User: What is the target, and where does the binder sit on it?

Target sequence: MPANFSGTWEMEKNDNFEGYMKALDIDFATRKIAVHLSQTKEIEQNGDSFKTKTLSTFRNYDVDFTIGVEFEEYTKGLDNRKVKTLVTWEGDKLVCVQKGDKKNRGWKQWIEGDKLYLELTCEDQLCLQVFKKK

Starting binder sequence: DEVEQDYARYLYKPGAPAEEQLANIKRKHRSMMRLLKFVIKGVEQAPDAGSAETKSRIRQLKELRSKFRKAYAKMKAKALVAVAEGTEVDPDSQ

Here is the predicted structure of the unmutated complex.
């Protein structure tokens, strides 16, 4: 039985977000500001279809996807790249590969207890984010 | 310190003559101060602005702004001297 990610999730941990942003070539000034900001995730999961929003006082980012359906993602407001994105199930975890000019770019997302875990990767960098349900 | 040094390097345009360097430093700093003002105001107006966590984030952003202002003042002074003397700006110098 796959996990249910639906809900509003508020950030409580954001480890090595600066390293992840640096691997994406995000400028120094943006990185130094962004590491101090909280994020909220709003997720609507309906079967294998996902509507997601990532909210902050700096920028909002929306991405919708269907499990197993590769699409072109434009990372507007983050690193402004076009990548080929594919999200699949690995057990109870979502596993995402973002194919483009950056190696090892993707993320994994899962639930443990009442917490949502998001592991962001790019190159040799790994950022762990933890959210609690609102 | 390290944040100030990194900001000085951010303000620096490699290869630019001193007059262009001074203009570049002023323009980049002005844009950064506008961004920080916008972000700090946004965090101060959040629904949880009264929480200890949000107050700590506001404090950290204001400390960052203070460090950026300090580094800017030094870089601007270096650029003004470089213009007057016909020399180059070194972002790593004292």
């Amino acid at each position: 039985m796959p996990a249910n990610f639906s809900g509003t999730w508020e950030m409580e941990k954001n480890d090595n977000f600066e390293g992840y942003m640096k691997a994406l070539d995000i400028d120094f000034a943006t990185r130094k500001i962004a590491v101090h900001l909280s994020q909220t995730k709003e997720i609507e999961q309906n079967g294998d279809s996902f509507k997601t929003k990532t909210l902050s006082t700096f920028r909002n980012y929306d991405v919708d996807f269907t499990i197993g359906v590769e699409f072109e993602e434009y990372t507007k407001g983050l690193d402004n790249r076009k990548v080929k994105t594919l999200v699949t199930w690995e057990g109870d975890k979502l596993v995402c590969v973002q194919k483009g000019d950056k190696k090892n770019r993707g993320w994994k997302q899962w639930i443990e207890g009442d917490k949502l875990y998001l592991e962001l990767t790019c190159e040799d960098q790994l950022c762990l984010q933890v959210f609690k349900k609102k | 310190d390290e944040v100030e040094q990194d900001y000085a390097r951010y303000l620096y345009k490699p290869g630019a003559p001193a007059e262009e360097q001074l203009a570049n430093i002023k323009r980049k700093h002005r844009s950064m101060m506008r961004l920080l003002k916008f972000v700090i105001k946004g965090v101060e107006q959040a629904p949880d602005a009264g929480s200890a966590e949000t107050k700590s984030r506001i404090r950290q952003l204001k400390e960052l702004r203070s460090k950026f202002r300090k580094a800017y003042a030094k870089m601007k002074a270096k650029a003004l001297v470089a213009v007057a003397e016909g020399t180059e700006v070194d972002p790593d110098s004292q």

Advisor: The target is retinol binding protein 2. The 94-residue minibinder uses three helices to cover a helical stretch of the target that includes Phe28, Ala29, Thr30, Lys32, Ile33 and His36, along with loop residues Asp27, Leu37, Ser38, Thr57 and Phe58. All structures here are modeled, and their implications for binding are estimates that no experiment has tested. Each variant is compared with the parent, the best design so far.

User: What does swapping the binder's arginine 57 to tyrosine do?

Advisor: Predicted binding is essentially unchanged. In helix 3, Arg57 rests against the target's Ser38, and the tyrosine ring keeps that contact while reaching His36. Gains and losses elsewhere may cancel out. The starting design remains the parent.

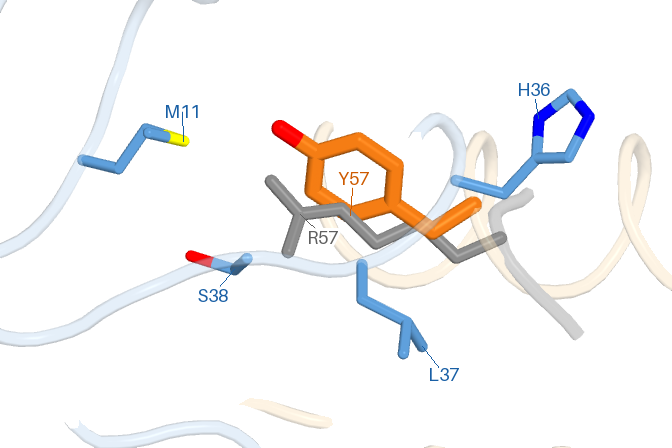
Arginine 57 to tyrosine, with the old side chain in gray, the new one in orange, and target residues Met11, His36, Leu37 and Ser38 in blue. Here and below, any dashes link polar atoms that lie close in one sampled model; some don't hold up in repeat predictions, and the text doesn't count them.

User: And valine 43 to aspartate?

Advisor: This swap is predicted to impair binding. Val43, in helix 2, lies against the target's Thr57. A charge may be costly to shield from water there, but the variant cannot be placed reliably on the target, so its contacts are unknown.

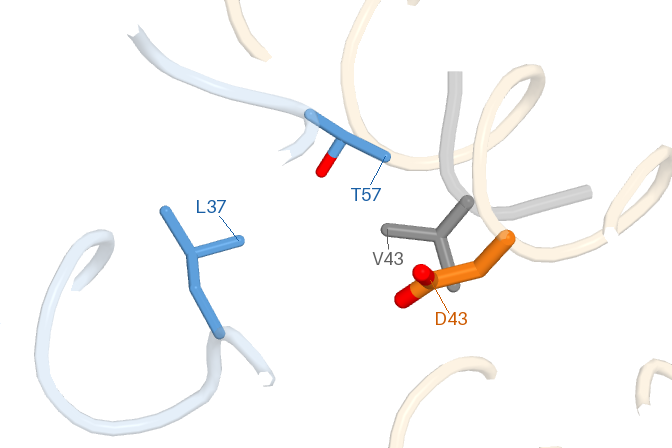
Valine 43 to aspartate, with target residues Leu37 and Thr57.

User: What about aspartate 6 to isoleucine?

Advisor: Predicted binding is greatly reduced. Asp6, in helix 1, touches the target's Phe28. Isoleucine might seem a natural partner for that ring, but the modeled complex is too uncertain to show why it fares badly.

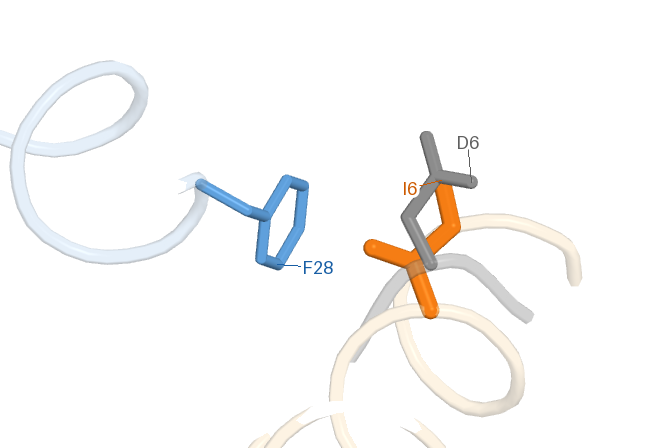
Aspartate 6 to isoleucine, with the target's Phe28.

User: How does glycine 42 to glutamate fare?

Advisor: It is predicted to impair binding. Gly42, in helix 2, only grazes the target's Thr57, whereas glutamate presses against it. The added contact may not repay the cost of bringing a charge into the interface.

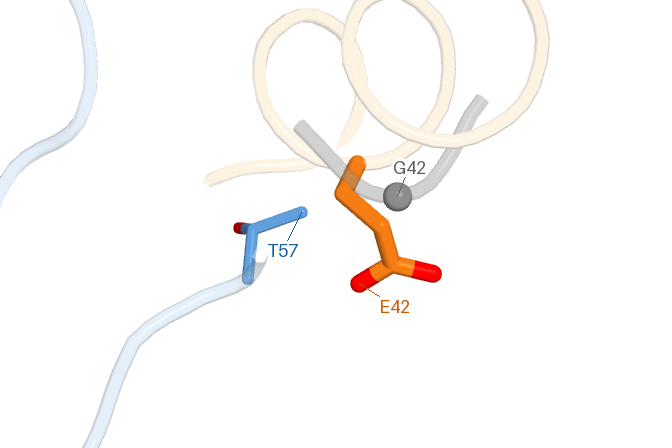
Glycine 42 to glutamate, with the target's Thr57.

User: What happens with aspartate 6 to glutamine?

Advisor: Predicted binding is improved, and this variant becomes the parent. Both side chains lean on the target's Phe28. A neutral amide plausibly suits the aromatic ring better than a carboxylate does, while remaining comfortable in water.

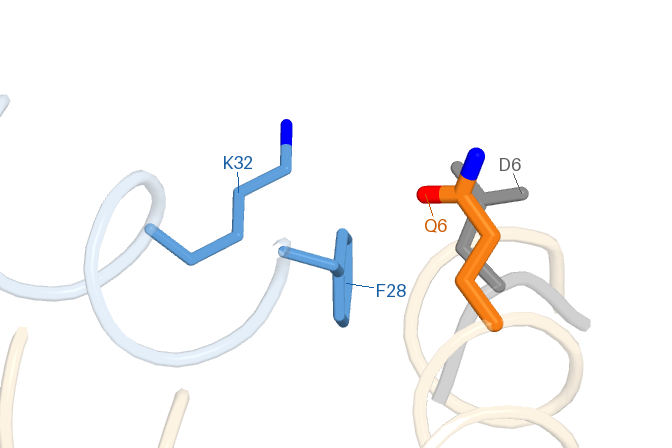
Aspartate 6 to glutamine, with target residues Phe28 and Lys32.

User: And glutamate 85 to threonine?

Advisor: Predicted binding stays about the same. Neither residue at this helix 3 position makes lasting contact with the target, and the parent keeps Glu85.

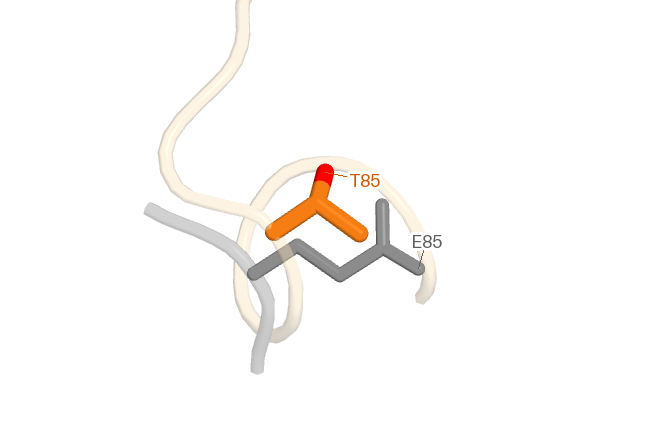
Glutamate 85 to threonine, with no target residue near enough to show.

User: What does valine 43 to leucine do?

Advisor: The swap is predicted to improve binding and is carried forward. Valine sits against the target's Thr57, while leucine only brushes His36 in this model. Elsewhere, binder Leu35 and Phe38 gain contacts with target Thr30 and Phe58, respectively, as binder Val39 loses Phe58 and Leu64 loses Ile33. The benefit may come from the interface settling differently around the longer side chain.

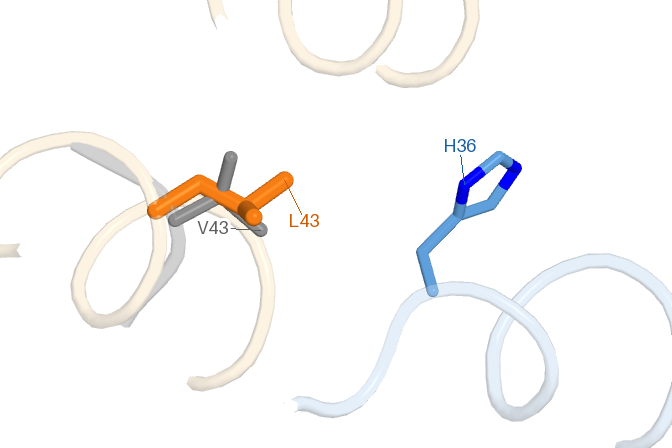
Valine 43 to leucine, with the target's His36 and the old binder superimposed on the new pose.

User: How about leucine 61 to isoleucine?

Advisor: Predicted binding is sharply reduced. Leu61, in helix 3, spans the target's Ile33 and His36, but isoleucine keeps only His36. Binder contacts with target Thr30 and Phe58 also drop away. The two residues are isomers, so shape is the likely cause: branching next to the backbone seems to fit poorly here.

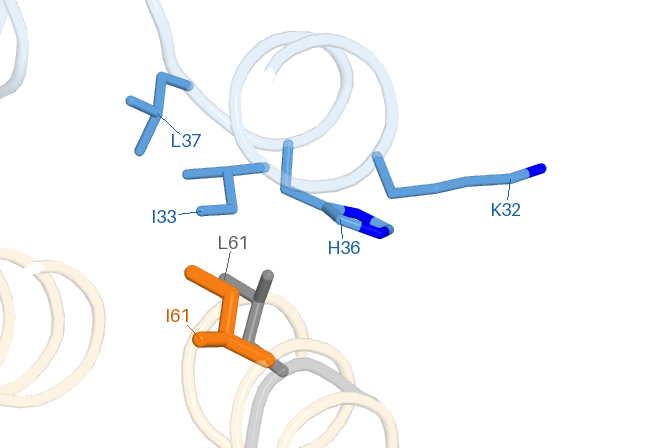
Leucine 61 to isoleucine, with target residues Lys32, Ile33, His36 and Leu37.

User: And arginine 57 to methionine?

Advisor: This is predicted to impair binding. In the current parent, Arg57 lies against the target's His36, as does methionine, but binder Leu35 loses Thr30 and Phe38 loses Phe58. Since tyrosine is tolerated here in the starting design, loss of charge alone is an unconvincing explanation.

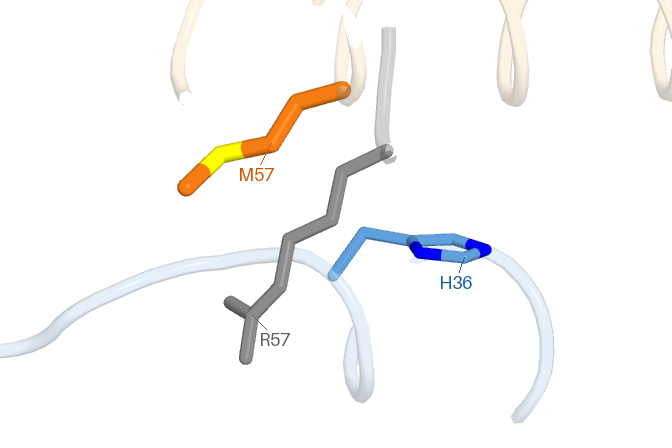
Arginine 57 to methionine, with the target's His36.

User: What does glutamate 85 to threonine do in this parent?

Advisor: It leaves predicted binding essentially unchanged. Both side chains again lie away from the interface, and the swap is not kept.

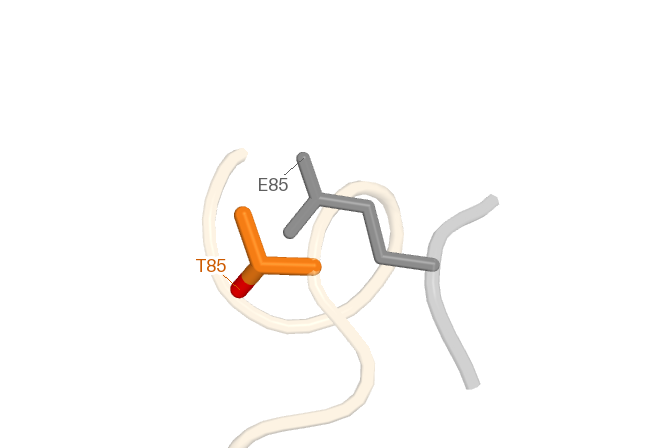
Glutamate 85 to threonine, with no target residue within drawing range.

User: What about glutamine 6 to valine?

Advisor: Predicted binding is reduced. Valine keeps glutamine's contact with the target's Phe28, while binder Met32 gains Ile33 and Leu64 loses Lys32. Together with the isoleucine variant, this suggests that a branched, nonpolar residue suits position 6 poorly.

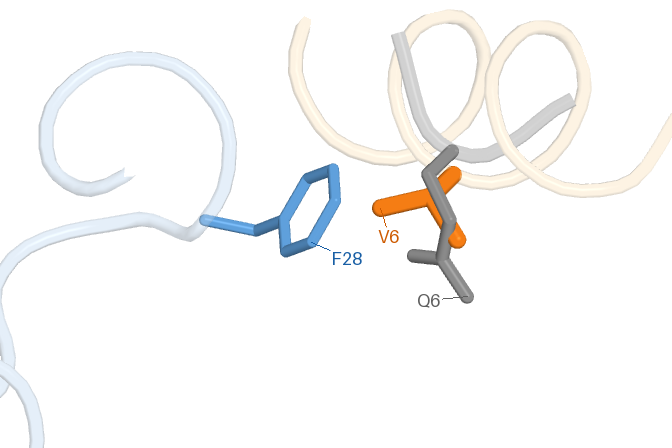
Glutamine 6 to valine, with the target's Phe28.

User: And glutamine 6 to tyrosine?

Advisor: That swap is also predicted to impair binding. Tyrosine still meets the target's Phe28, and binder Met32 gains Ile33, but Leu35 loses Thr30. The bulky ring may nudge the binder into a less favorable position.

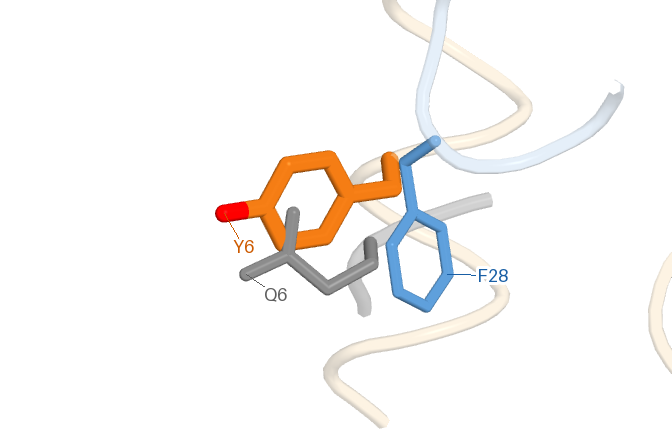
Glutamine 6 to tyrosine, with the target's Phe28.

User: How does glutamine 60 to lysine fare?

Advisor: Predicted binding is improved, making this the new parent. In helix 3, Gln60 has only a glancing contact with the target's His36 in the preceding parent, whereas lysine's long chain lies against it. Binder Arg57 trades its packing on His36 for a hydrogen bond to that residue's backbone and a contact with Ser38. This arrangement may outweigh the contacts that helix 2 loses with target Thr30 and Ile33.

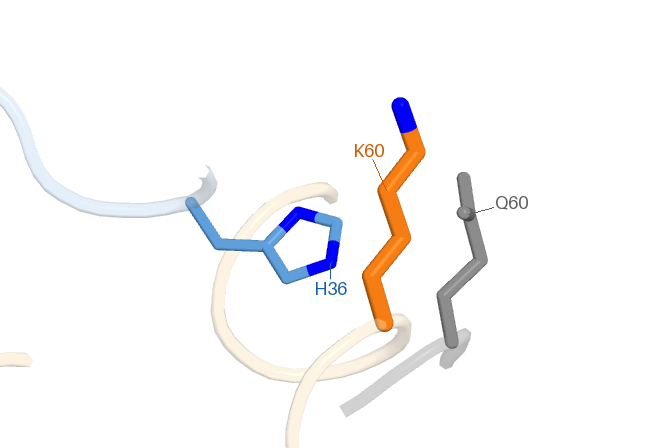
Glutamine 60 to lysine, with the target's His36.

User: What happens with leucine 61 to valine?

Advisor: It is predicted to impair binding severely. Like isoleucine, valine holds on to the target's His36 but loses Ile33. Binder Met32 and Val39 pick up Ile33, apparently without compensating. Both swaps at position 61 suggest that leucine's reach matters.

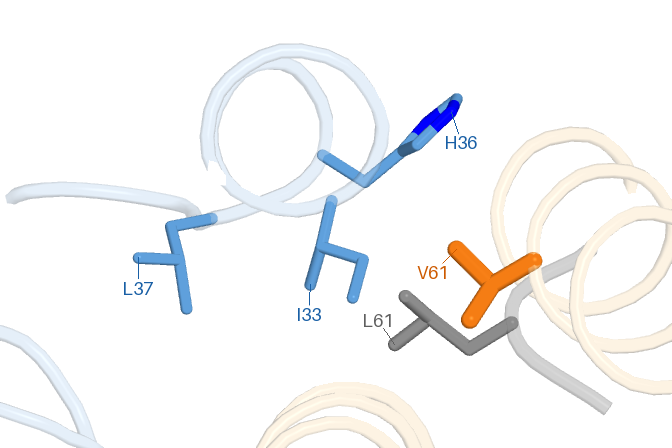
Leucine 61 to valine, with target residues Ile33, His36 and Leu37.

User: And tyrosine 10 to lysine?

Advisor: Predicted binding is greatly reduced. Tyr10, in helix 1, covers the target's Asp27 and Ala29. Lysine keeps Ala29 and forms a salt bridge with Asp27, while binder Tyr7 loses Ala29. A charge pair competing with water is probably a poor substitute for the ring's broad surface.

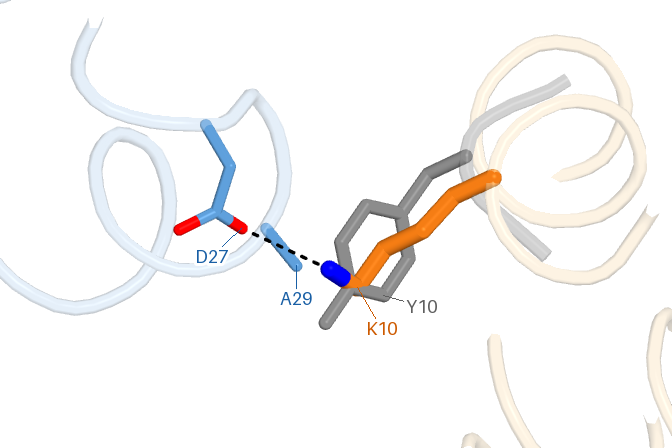
Tyrosine 10 to lysine, with target residues Asp27 and Ala29.

User: What does glutamine 6 to phenylalanine do?

Advisor: The swap is predicted to impair binding strongly. Contact with the target's Phe28 persists, but the surroundings shift. Binder Met32 and Phe38 gain contacts, while Val3 loses target Phe28, Val39 loses Phe58 and Arg57 loses Ser38. As with tyrosine, a ring here seems to disturb the wider fit.

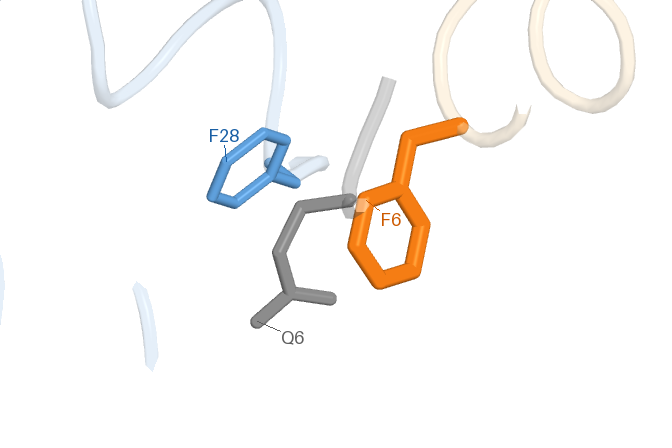
Glutamine 6 to phenylalanine, with the target's Phe28.

User: How about valine 39 to tyrosine?

Advisor: Predicted binding is reduced by a large margin. Val39, in helix 2, nestles against the target's Leu37 and Phe58, and tyrosine adds Ile33 and Thr57. Helix 1 also rearranges its contacts, with binder Tyr10 losing target Asp27. The ring may be too large for the space, even though it touches more residues.

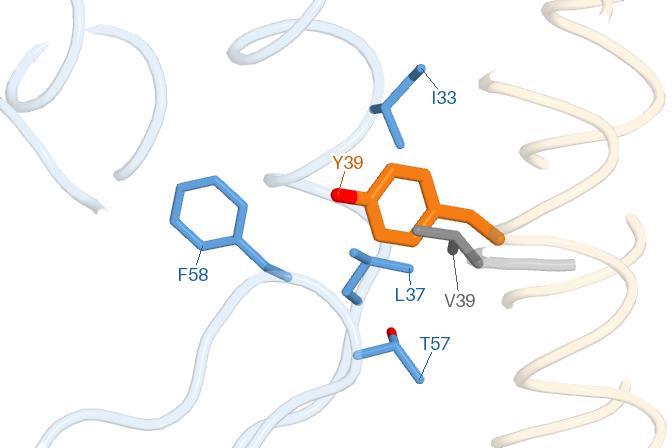
Valine 39 to tyrosine, with target residues Ile33, Leu37, Thr57 and Phe58.

User: And methionine 32 to alanine?

Advisor: This is predicted to improve binding, and the variant becomes the parent. Met32, in helix 2, rests on the target's Ala29, while alanine just skims Ala29 and Ile33. Binder Tyr7 and Tyr10 now reach target Phe28, and Tyr10 forms a hydrogen bond with Asp27, although Val3 loses Phe28 and Tyr7 loses Ala29. Removing bulk may let the tyrosines seat better.

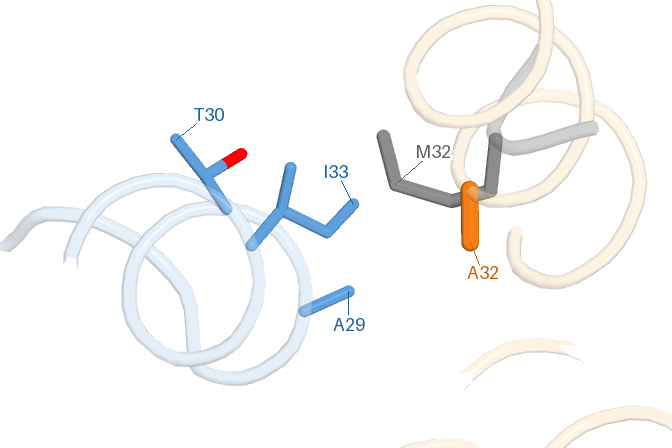
Methionine 32 to alanine, with target residues Ala29, Thr30 and Ile33.

User: What about arginine 9 to glutamine?

Advisor: Predicted binding is about level with the parent's, so Arg9 stays. Neither side chain at this helix 1 position consistently touches the target. Binder Leu43 loses a contact it makes with target Thr57 in the parent, at no evident cost.

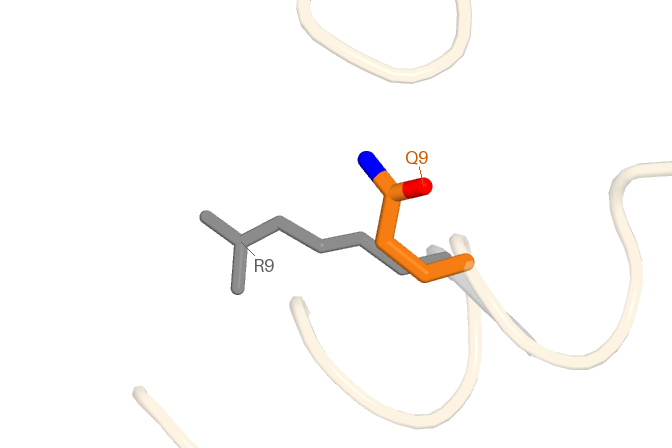
Arginine 9 to glutamine, with no target residue close enough to appear.

User: Which design comes out best overall?

Advisor: It combines aspartate 6 to glutamine, valine 43 to leucine, glutamine 60 to lysine and methionine 32 to alanine. Predicted binding is greatly improved over the start, and the interface is modeled with confidence.

Final sequence: DEVEQQYARYLYKPGAPAEEQLANIKRKHRSAMRLLKFVIKGLEQAPDAGSAETKSRIRKLKELRSKFRKAYAKMKAKALVAVAEGTEVDPDSQ

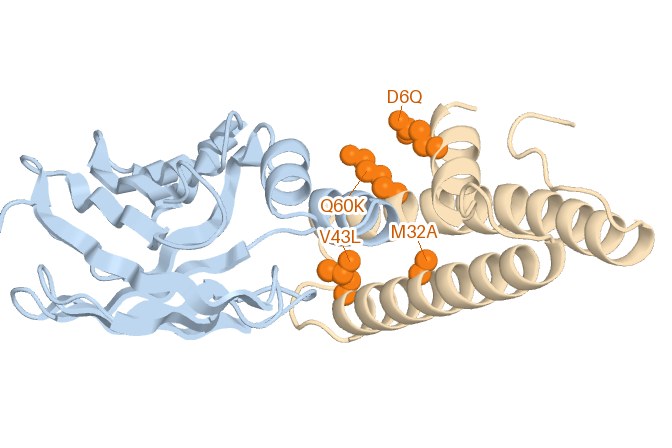
The final complex, with the target in pale blue, the binder in pale orange and the side chains that differ from the start as orange spheres.

User: So what does this target want from a binder?

Advisor: The predictions favor a closely fitted aliphatic core around the target's Ile33, supplied by binder Leu35, Leu36, Val39, Leu61 and Leu64, with Leu43 nearby on target Thr57. Around the target's Phe28, they favor the rings of binder Tyr7, Tyr10 and Phe68, a neutral, polar Gln6, and a small residue at position 32. At the target's His36, binder Lys60 provides a long side chain for packing and Arg57 a hydrogen bond to the backbone. The roles of positions 7, 35, 36, 64 and 68 rest on modeled contacts alone.

The predictions argue against isoleucine or valine at binder position 61, a bulky ring at 39, acidic residues at 42 or 43, lysine at 10, methionine at 57, and branched nonpolar or aromatic residues at 6. They favor side chains shaped to the available space, even when an alternative offers more contacts or a salt bridge.